# Editing a minibinder against a DUF4265 domain-containing protein

The target is a DUF4265 domain-containing protein from Actinomycetes.

Target sequence: MSQSQSSPEQDHVTLLADLTAAGKPVFEVLPAIPMGADLFKLTGSPGLALGCAAGDVIRRASDGHFSIERQGPNLCIQTYRGGPFSEISLGRLSDIAIDAGGVIEVPPDRRFAVVTVPRATVNKELEELLDSWAESEGGVHWWFGNQG

Starting binder: KISKEARQEQIEYFEELLKLSKYGGVVPIPLVRLNAEDYEPDEELDARAIEKALEESEDPDIIIVPFLRGRKKR

All structures and binding outcomes here are predicted by computation, and none is measured.

## Variant 1: I2P

I2P leaves predicted affinity about the same. Near the binder's N-terminus, isoleucine rests against target W143. Proline, also nonpolar, keeps that contact and reaches target L50, with no evident benefit. The starting design remains the running best.

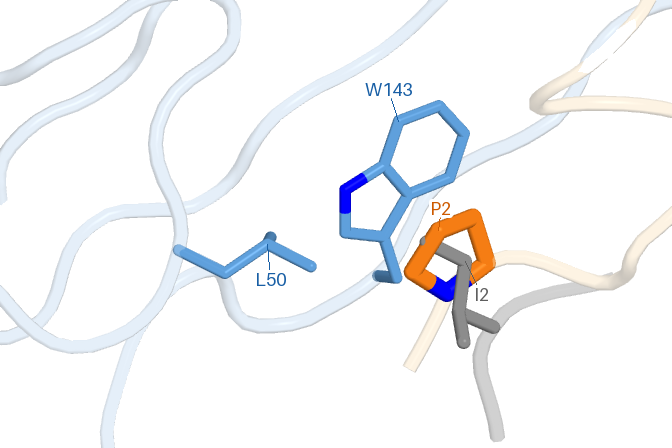
I2P beside target L50 and W143, with the old side chain in gray, the new one in orange and target residues in blue. The close-ups each come from a single predicted structure, whose polar contacts are dashed; the discussion ignores those that don't recur across predictions.

## Variant 2: I62V

The I62V variant is predicted to bind about as well as the running best. In the loop before the binder's second strand, either side chain lies against target P25 and F27, so isoleucine's extra carbon seems dispensable. The edit is not kept.

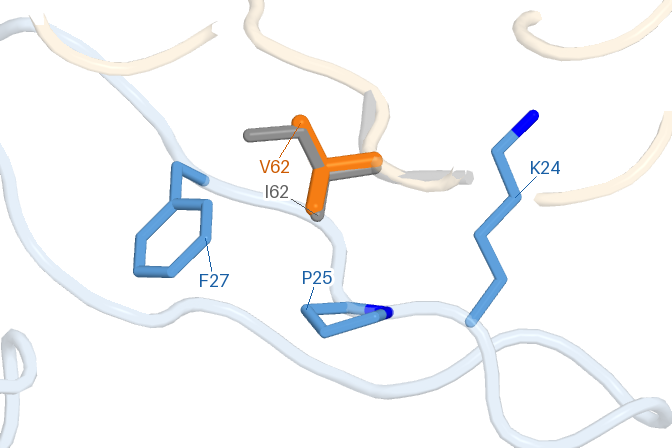
I62V with target K24, P25 and F27.

## Variant 3: Q10M, V32F, R33I and K72R

Together, Q10M, V32F, R33I and K72R have a neutral influence on predicted binding. In the binder's first helix, M10 gives up glutamine's hydrogen bond to the target G47 backbone and its contacts with L48 and W143, keeping Y80 and adding F112.

In the loop after that helix, F32 retains the backbone hydrogen bond to target V106 and adds contact with P108, while I33 still touches target E105 but cannot form arginine's salt bridge. R72 loses lysine's backbone hydrogen bond to target Q10. Gains may offset losses, and none of the edits is kept.

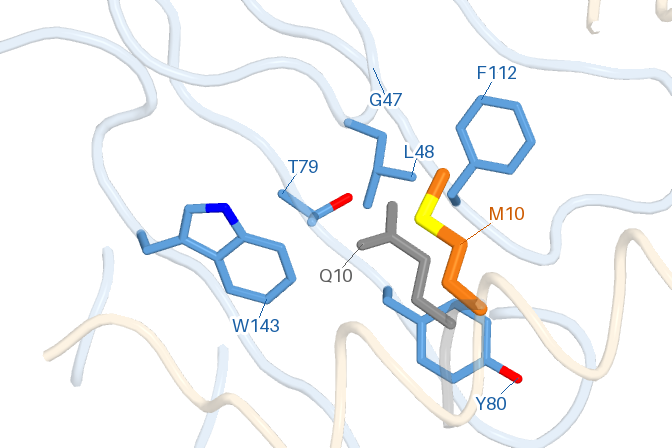
Q10M with target G47, L48, T79, Y80, F112 and W143.

## Variant 4: Q10M

With Q10M alone, the target is predicted to be engaged about as well as by the running best. Methionine trades the G47 hydrogen bond and the L48 and W143 contacts for nonpolar contact with target G47 and F112, still touching Y80. This site appears to accept a flexible chain, polar or not. Glutamine stays.

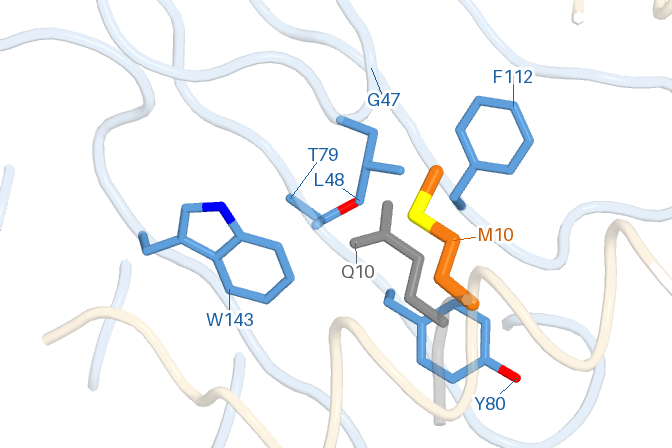
Q10M on its own, with target G47, L48, T79, Y80, F112 and W143.

## Variant 5: D46N

Swapping in D46N makes the binder a stronger one in the prediction. The edit removes a negative charge from the second helix, yet neither side chain has a steady target contact.

The differences lie elsewhere. Binder I29 meets target F112, N35 hydrogen-bonds to target S94, and R33 leaves its salt bridge with target E105 for contact with V103. Binder Q10 also loses its hydrogen bond to target G47. An indirect effect of charge or conformation is possible, but the contacts do not settle the cause. This variant becomes the running best.

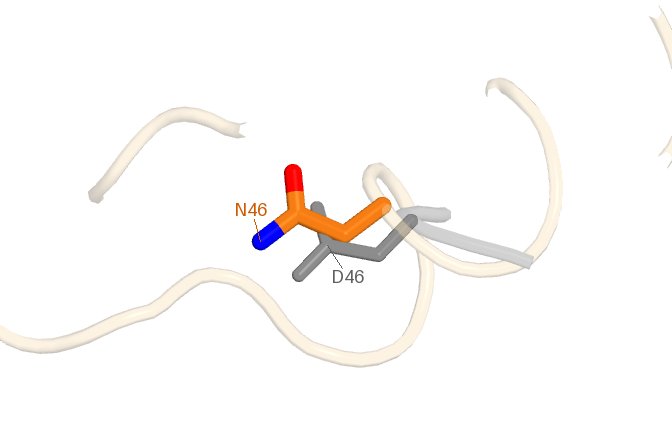
D46N, with no target residue close enough to be drawn.

## Variant 6: I64V

With I64V, predicted affinity holds roughly steady. Isoleucine in the binder's second strand leans on target F27, whereas the shorter valine only grazes F27 and V29. Close packing here seems to matter little. The edit is not kept.

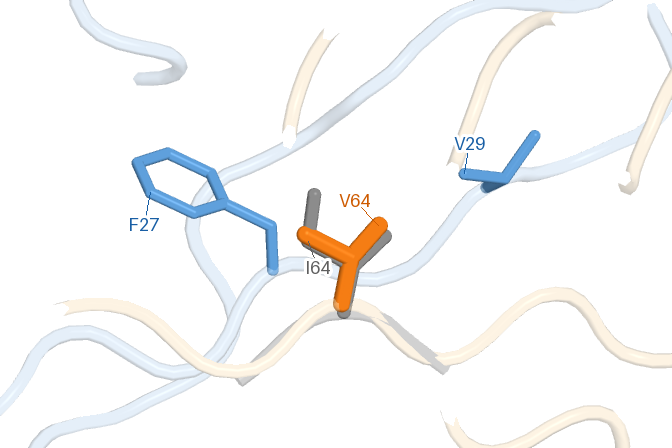
I64V with target F27 and V29.

## Variant 7: F67H

According to the prediction, the F67H variant binds worse than the running best. Further along the same strand, phenylalanine sits against target E28, G47, L48 and F112. Histidine hydrogen-bonds to E28, touches L30 and pairs with the V29 backbone, but loses G47, L48 and F112. A smaller, more polar ring probably covers that nonpolar patch too poorly for the new bonds to compensate. F67 stays.

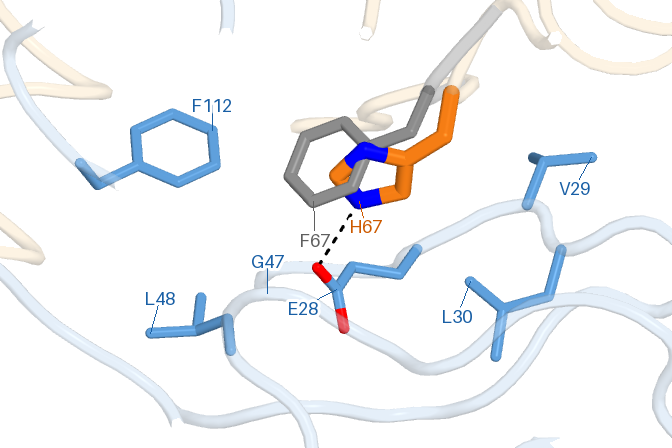
F67H with target E28, V29, L30, G47, L48 and F112.

## Variant 8: E9P, K52R, D61I and I62L

The combination of E9P, K52R, D61I and I62L strongly disfavors predicted binding. P9 still touches target Y80, but proline lacks a backbone NH and may strain the first helix. In the second helix, R52 keeps lysine's contact with target H12 and loses V13.

Before the second strand, I61 settles on target P25, where aspartate only brushed K24 and P25. L62 exchanges isoleucine's contacts with target P25 and F27 for V26 and a backbone hydrogen bond to F27, suggesting a shifted loop. No single edit can be blamed, and all are dropped.

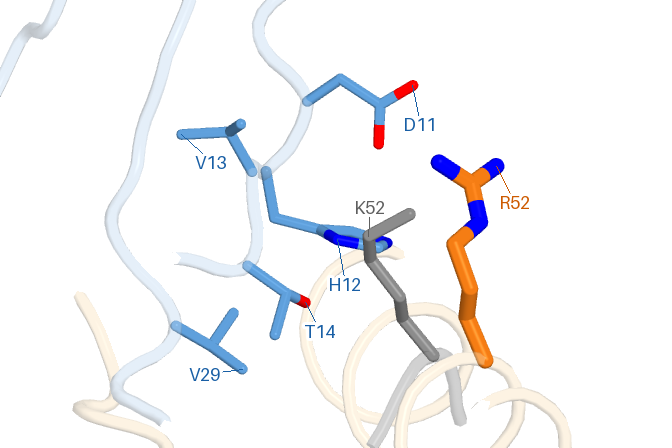
K52R with target D11, H12, V13, T14 and V29.

## Variant 9: I2P

With I2P now added to the D46N design, predicted binding is about as good as for the running best. Proline again adds target L50 to the W143 contact, and binder Q10 regains its hydrogen bond to target G47. These additions bring no clear advantage, and the edit is not kept.

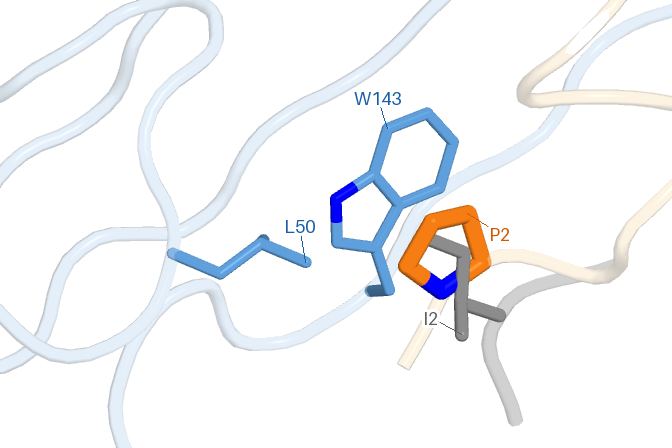
I2P with target L50 and W143.

## Variant 10: E55K

Swapping in E55K leaves an equally good binder, as far as the prediction can tell. Neither glutamate nor lysine at this second-helix position makes a steady target contact, which may be why reversing the charge is tolerated. E55 stays.

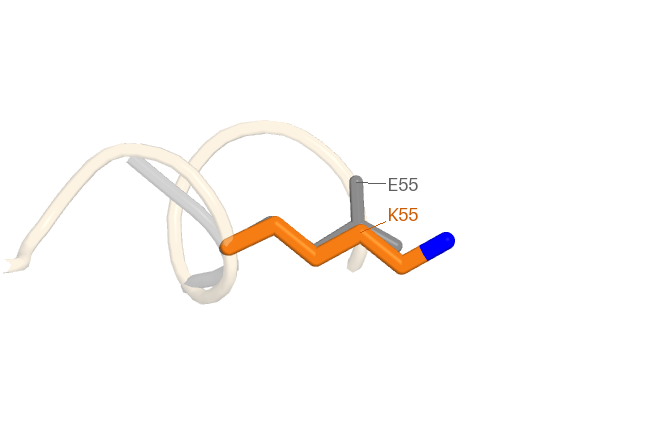
E55K, with no target residue near enough to be drawn.

## Variant 11: R33F

R33F lowers predicted affinity. In the running best, this loop arginine touches target V103; phenylalanine touches both V103 and E105, so lost contact is not the explanation. A rigid aromatic ring may sit poorly beside the acidic E105. Charge alone seems an incomplete answer, since R33I belongs to an earlier neutral combination. The edit is dropped.

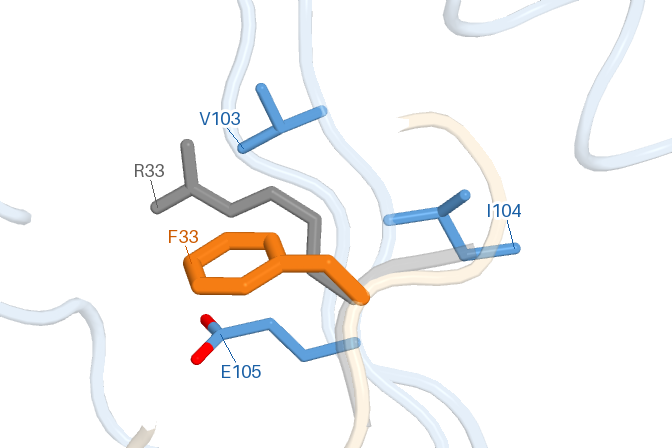
R33F with target V103, I104 and E105.

## Variant 12: R69L

The R69L variant is predicted to bind far worse than the running best. From the loop after the binder's second strand, arginine lies against target P31 and G44, hydrogen-bonds to the S45 backbone and forms a salt bridge with E105. Leucine, shorter and uncharged, holds none of these contacts.

Binder F67 also loses target L48, and although binder R33 picks up a salt bridge to E105, that does not rescue the variant. The site probably needs arginine's combination of reach, charge and hydrogen-bond donors. R69 stays.

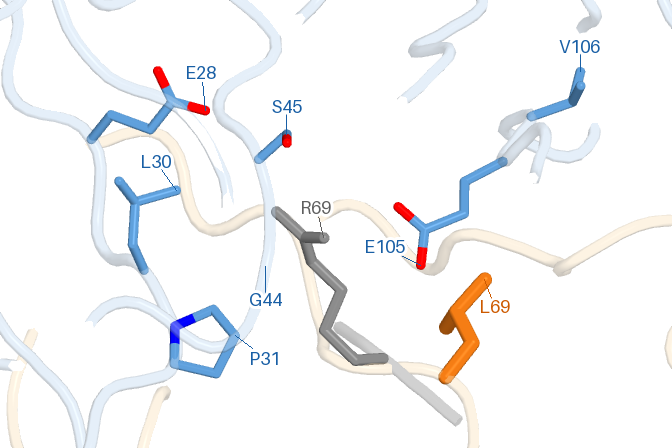
R69L with target E28, L30, P31, G44, S45, E105 and V106.

## Variant 13: I2P, R48K, A49G and I62A

Together, I2P, R48K, A49G and I62A favor predicted binding. P2 again touches target L50 and W143. In the second helix, K48 loses arginine's hydrogen bond to the target Q10 backbone, and G49 only skims target H12 and V29, where alanine sat against H12. A62 keeps target P25 but lets go of F27.

Elsewhere, binder D59 gains a salt bridge to target K24 and binder I11 reaches target V26, while binder I29 loses target F112. Smaller side chains may let the binder settle differently. I2P is neutral alone and the other edits are not tested singly, so the credit belongs to the set. All four carry forward in the new running best.

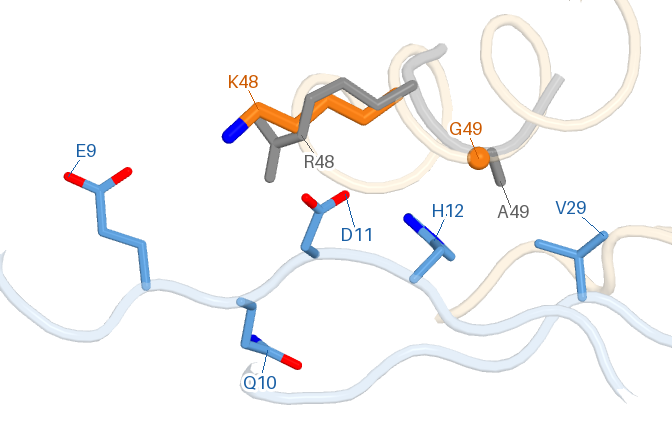
R48K and A49G with target E9, Q10, D11, H12 and V29.

## Variant 14: D42L

With D42L in place, the target is predicted to be engaged worse than by the running best. In the loop before the second helix, aspartate only brushes target Q10, and leucine has no steady contact. The contacts say little about the decline; leucine may simply be ill-suited to an exposed loop. D42 stays.

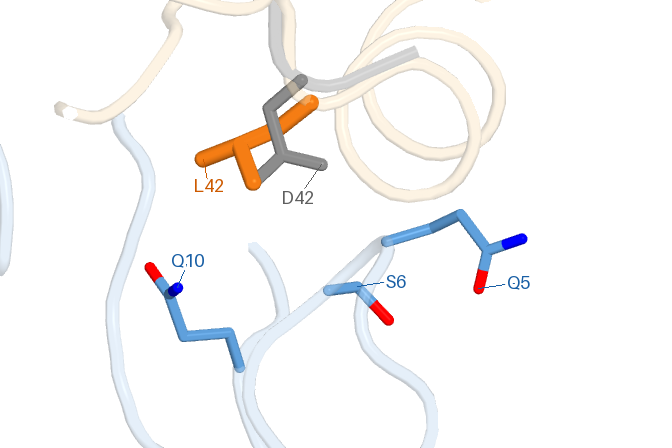
D42L with target Q5, S6 and Q10.

## Variant 15: Q10W, I11L, V32L and D59E

Swapping in Q10W, I11L, V32L and D59E gives a weaker predicted binder. In the first helix, bulky W10 keeps glutamine's contacts with target L48, Y80 and W143 but loses the G47 hydrogen bond. L11 holds target D18 while losing T20 and V26.

In the loops, L32 preserves the backbone hydrogen bond to target V106, and E59, despite its unchanged charge, loses the salt bridge to target K24. Any of these changes could contribute, and none is kept.

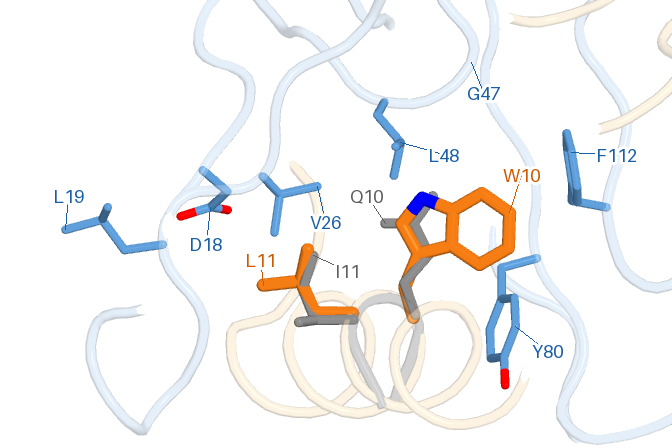
Q10W and I11L with target D18, L19, V26, G47, L48, Y80 and F112.

## Variant 16: K1G

K1G leaves predicted affinity essentially unchanged. Lysine and glycine alike only graze target W143 and F144, so the terminal side chain appears to contribute little. The edit is not kept.

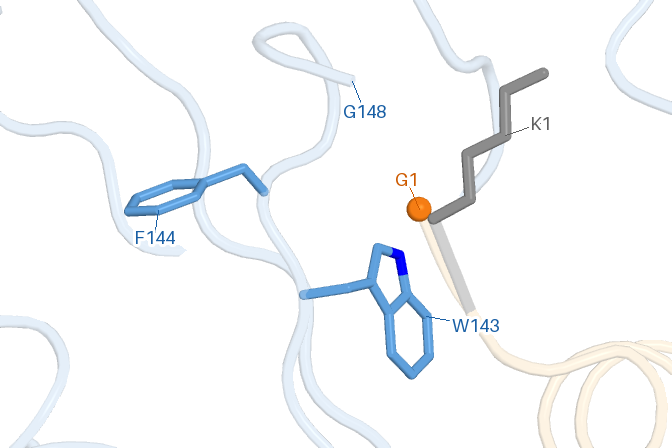
K1G with target W143, F144 and G148.

## The final design

The overall best is variant 13, carrying I2P, D46N, R48K, A49G and I62A. It is predicted to bind far better than the starting design, with a confidently modelled interface.

Final binder: KPSKEARQEQIEYFEELLKLSKYGGVVPIPLVRLNAEDYEPDEELNAKGIEKALEESEDPDAIIVPFLRGRKKR

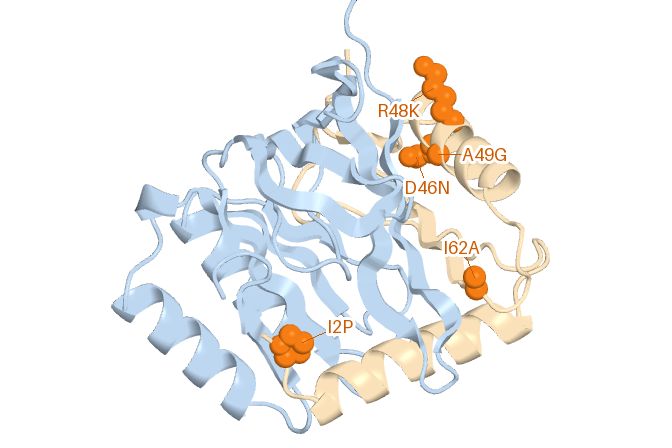
The final complex, with the target in pale blue, the binder in pale orange and side chains that differ from the start as orange spheres.

## What this target wants from a binder

The predictions most clearly favor a long, positive side chain at binder position 69, reaching target S45 and E105, and a large nonpolar ring at 67, against target G47 and F112.

The modelled interface also rests on backbone pairing, by binder I63 and V65 with target P25, F27 and V29, and by binder V32 and L34 with target V106 and I104. The first helix supplies R7 for a salt bridge to target D18, I11 for packing on target T20 and V26, and aromatic Y13 and F14 against target F112. These features persist in the final model but are not tested individually.

The predictions favor asparagine over aspartate at binder position 46, and the smaller K48, G49 and A62 as a group with P2. They tolerate the single edits tried at positions 1, 2, 10, 55, 62 and 64. They argue against leucine at 69 or 42, histidine at 67 and phenylalanine at 33, and against the combinations containing E9P or Q10W, whose individual culprits remain unknown.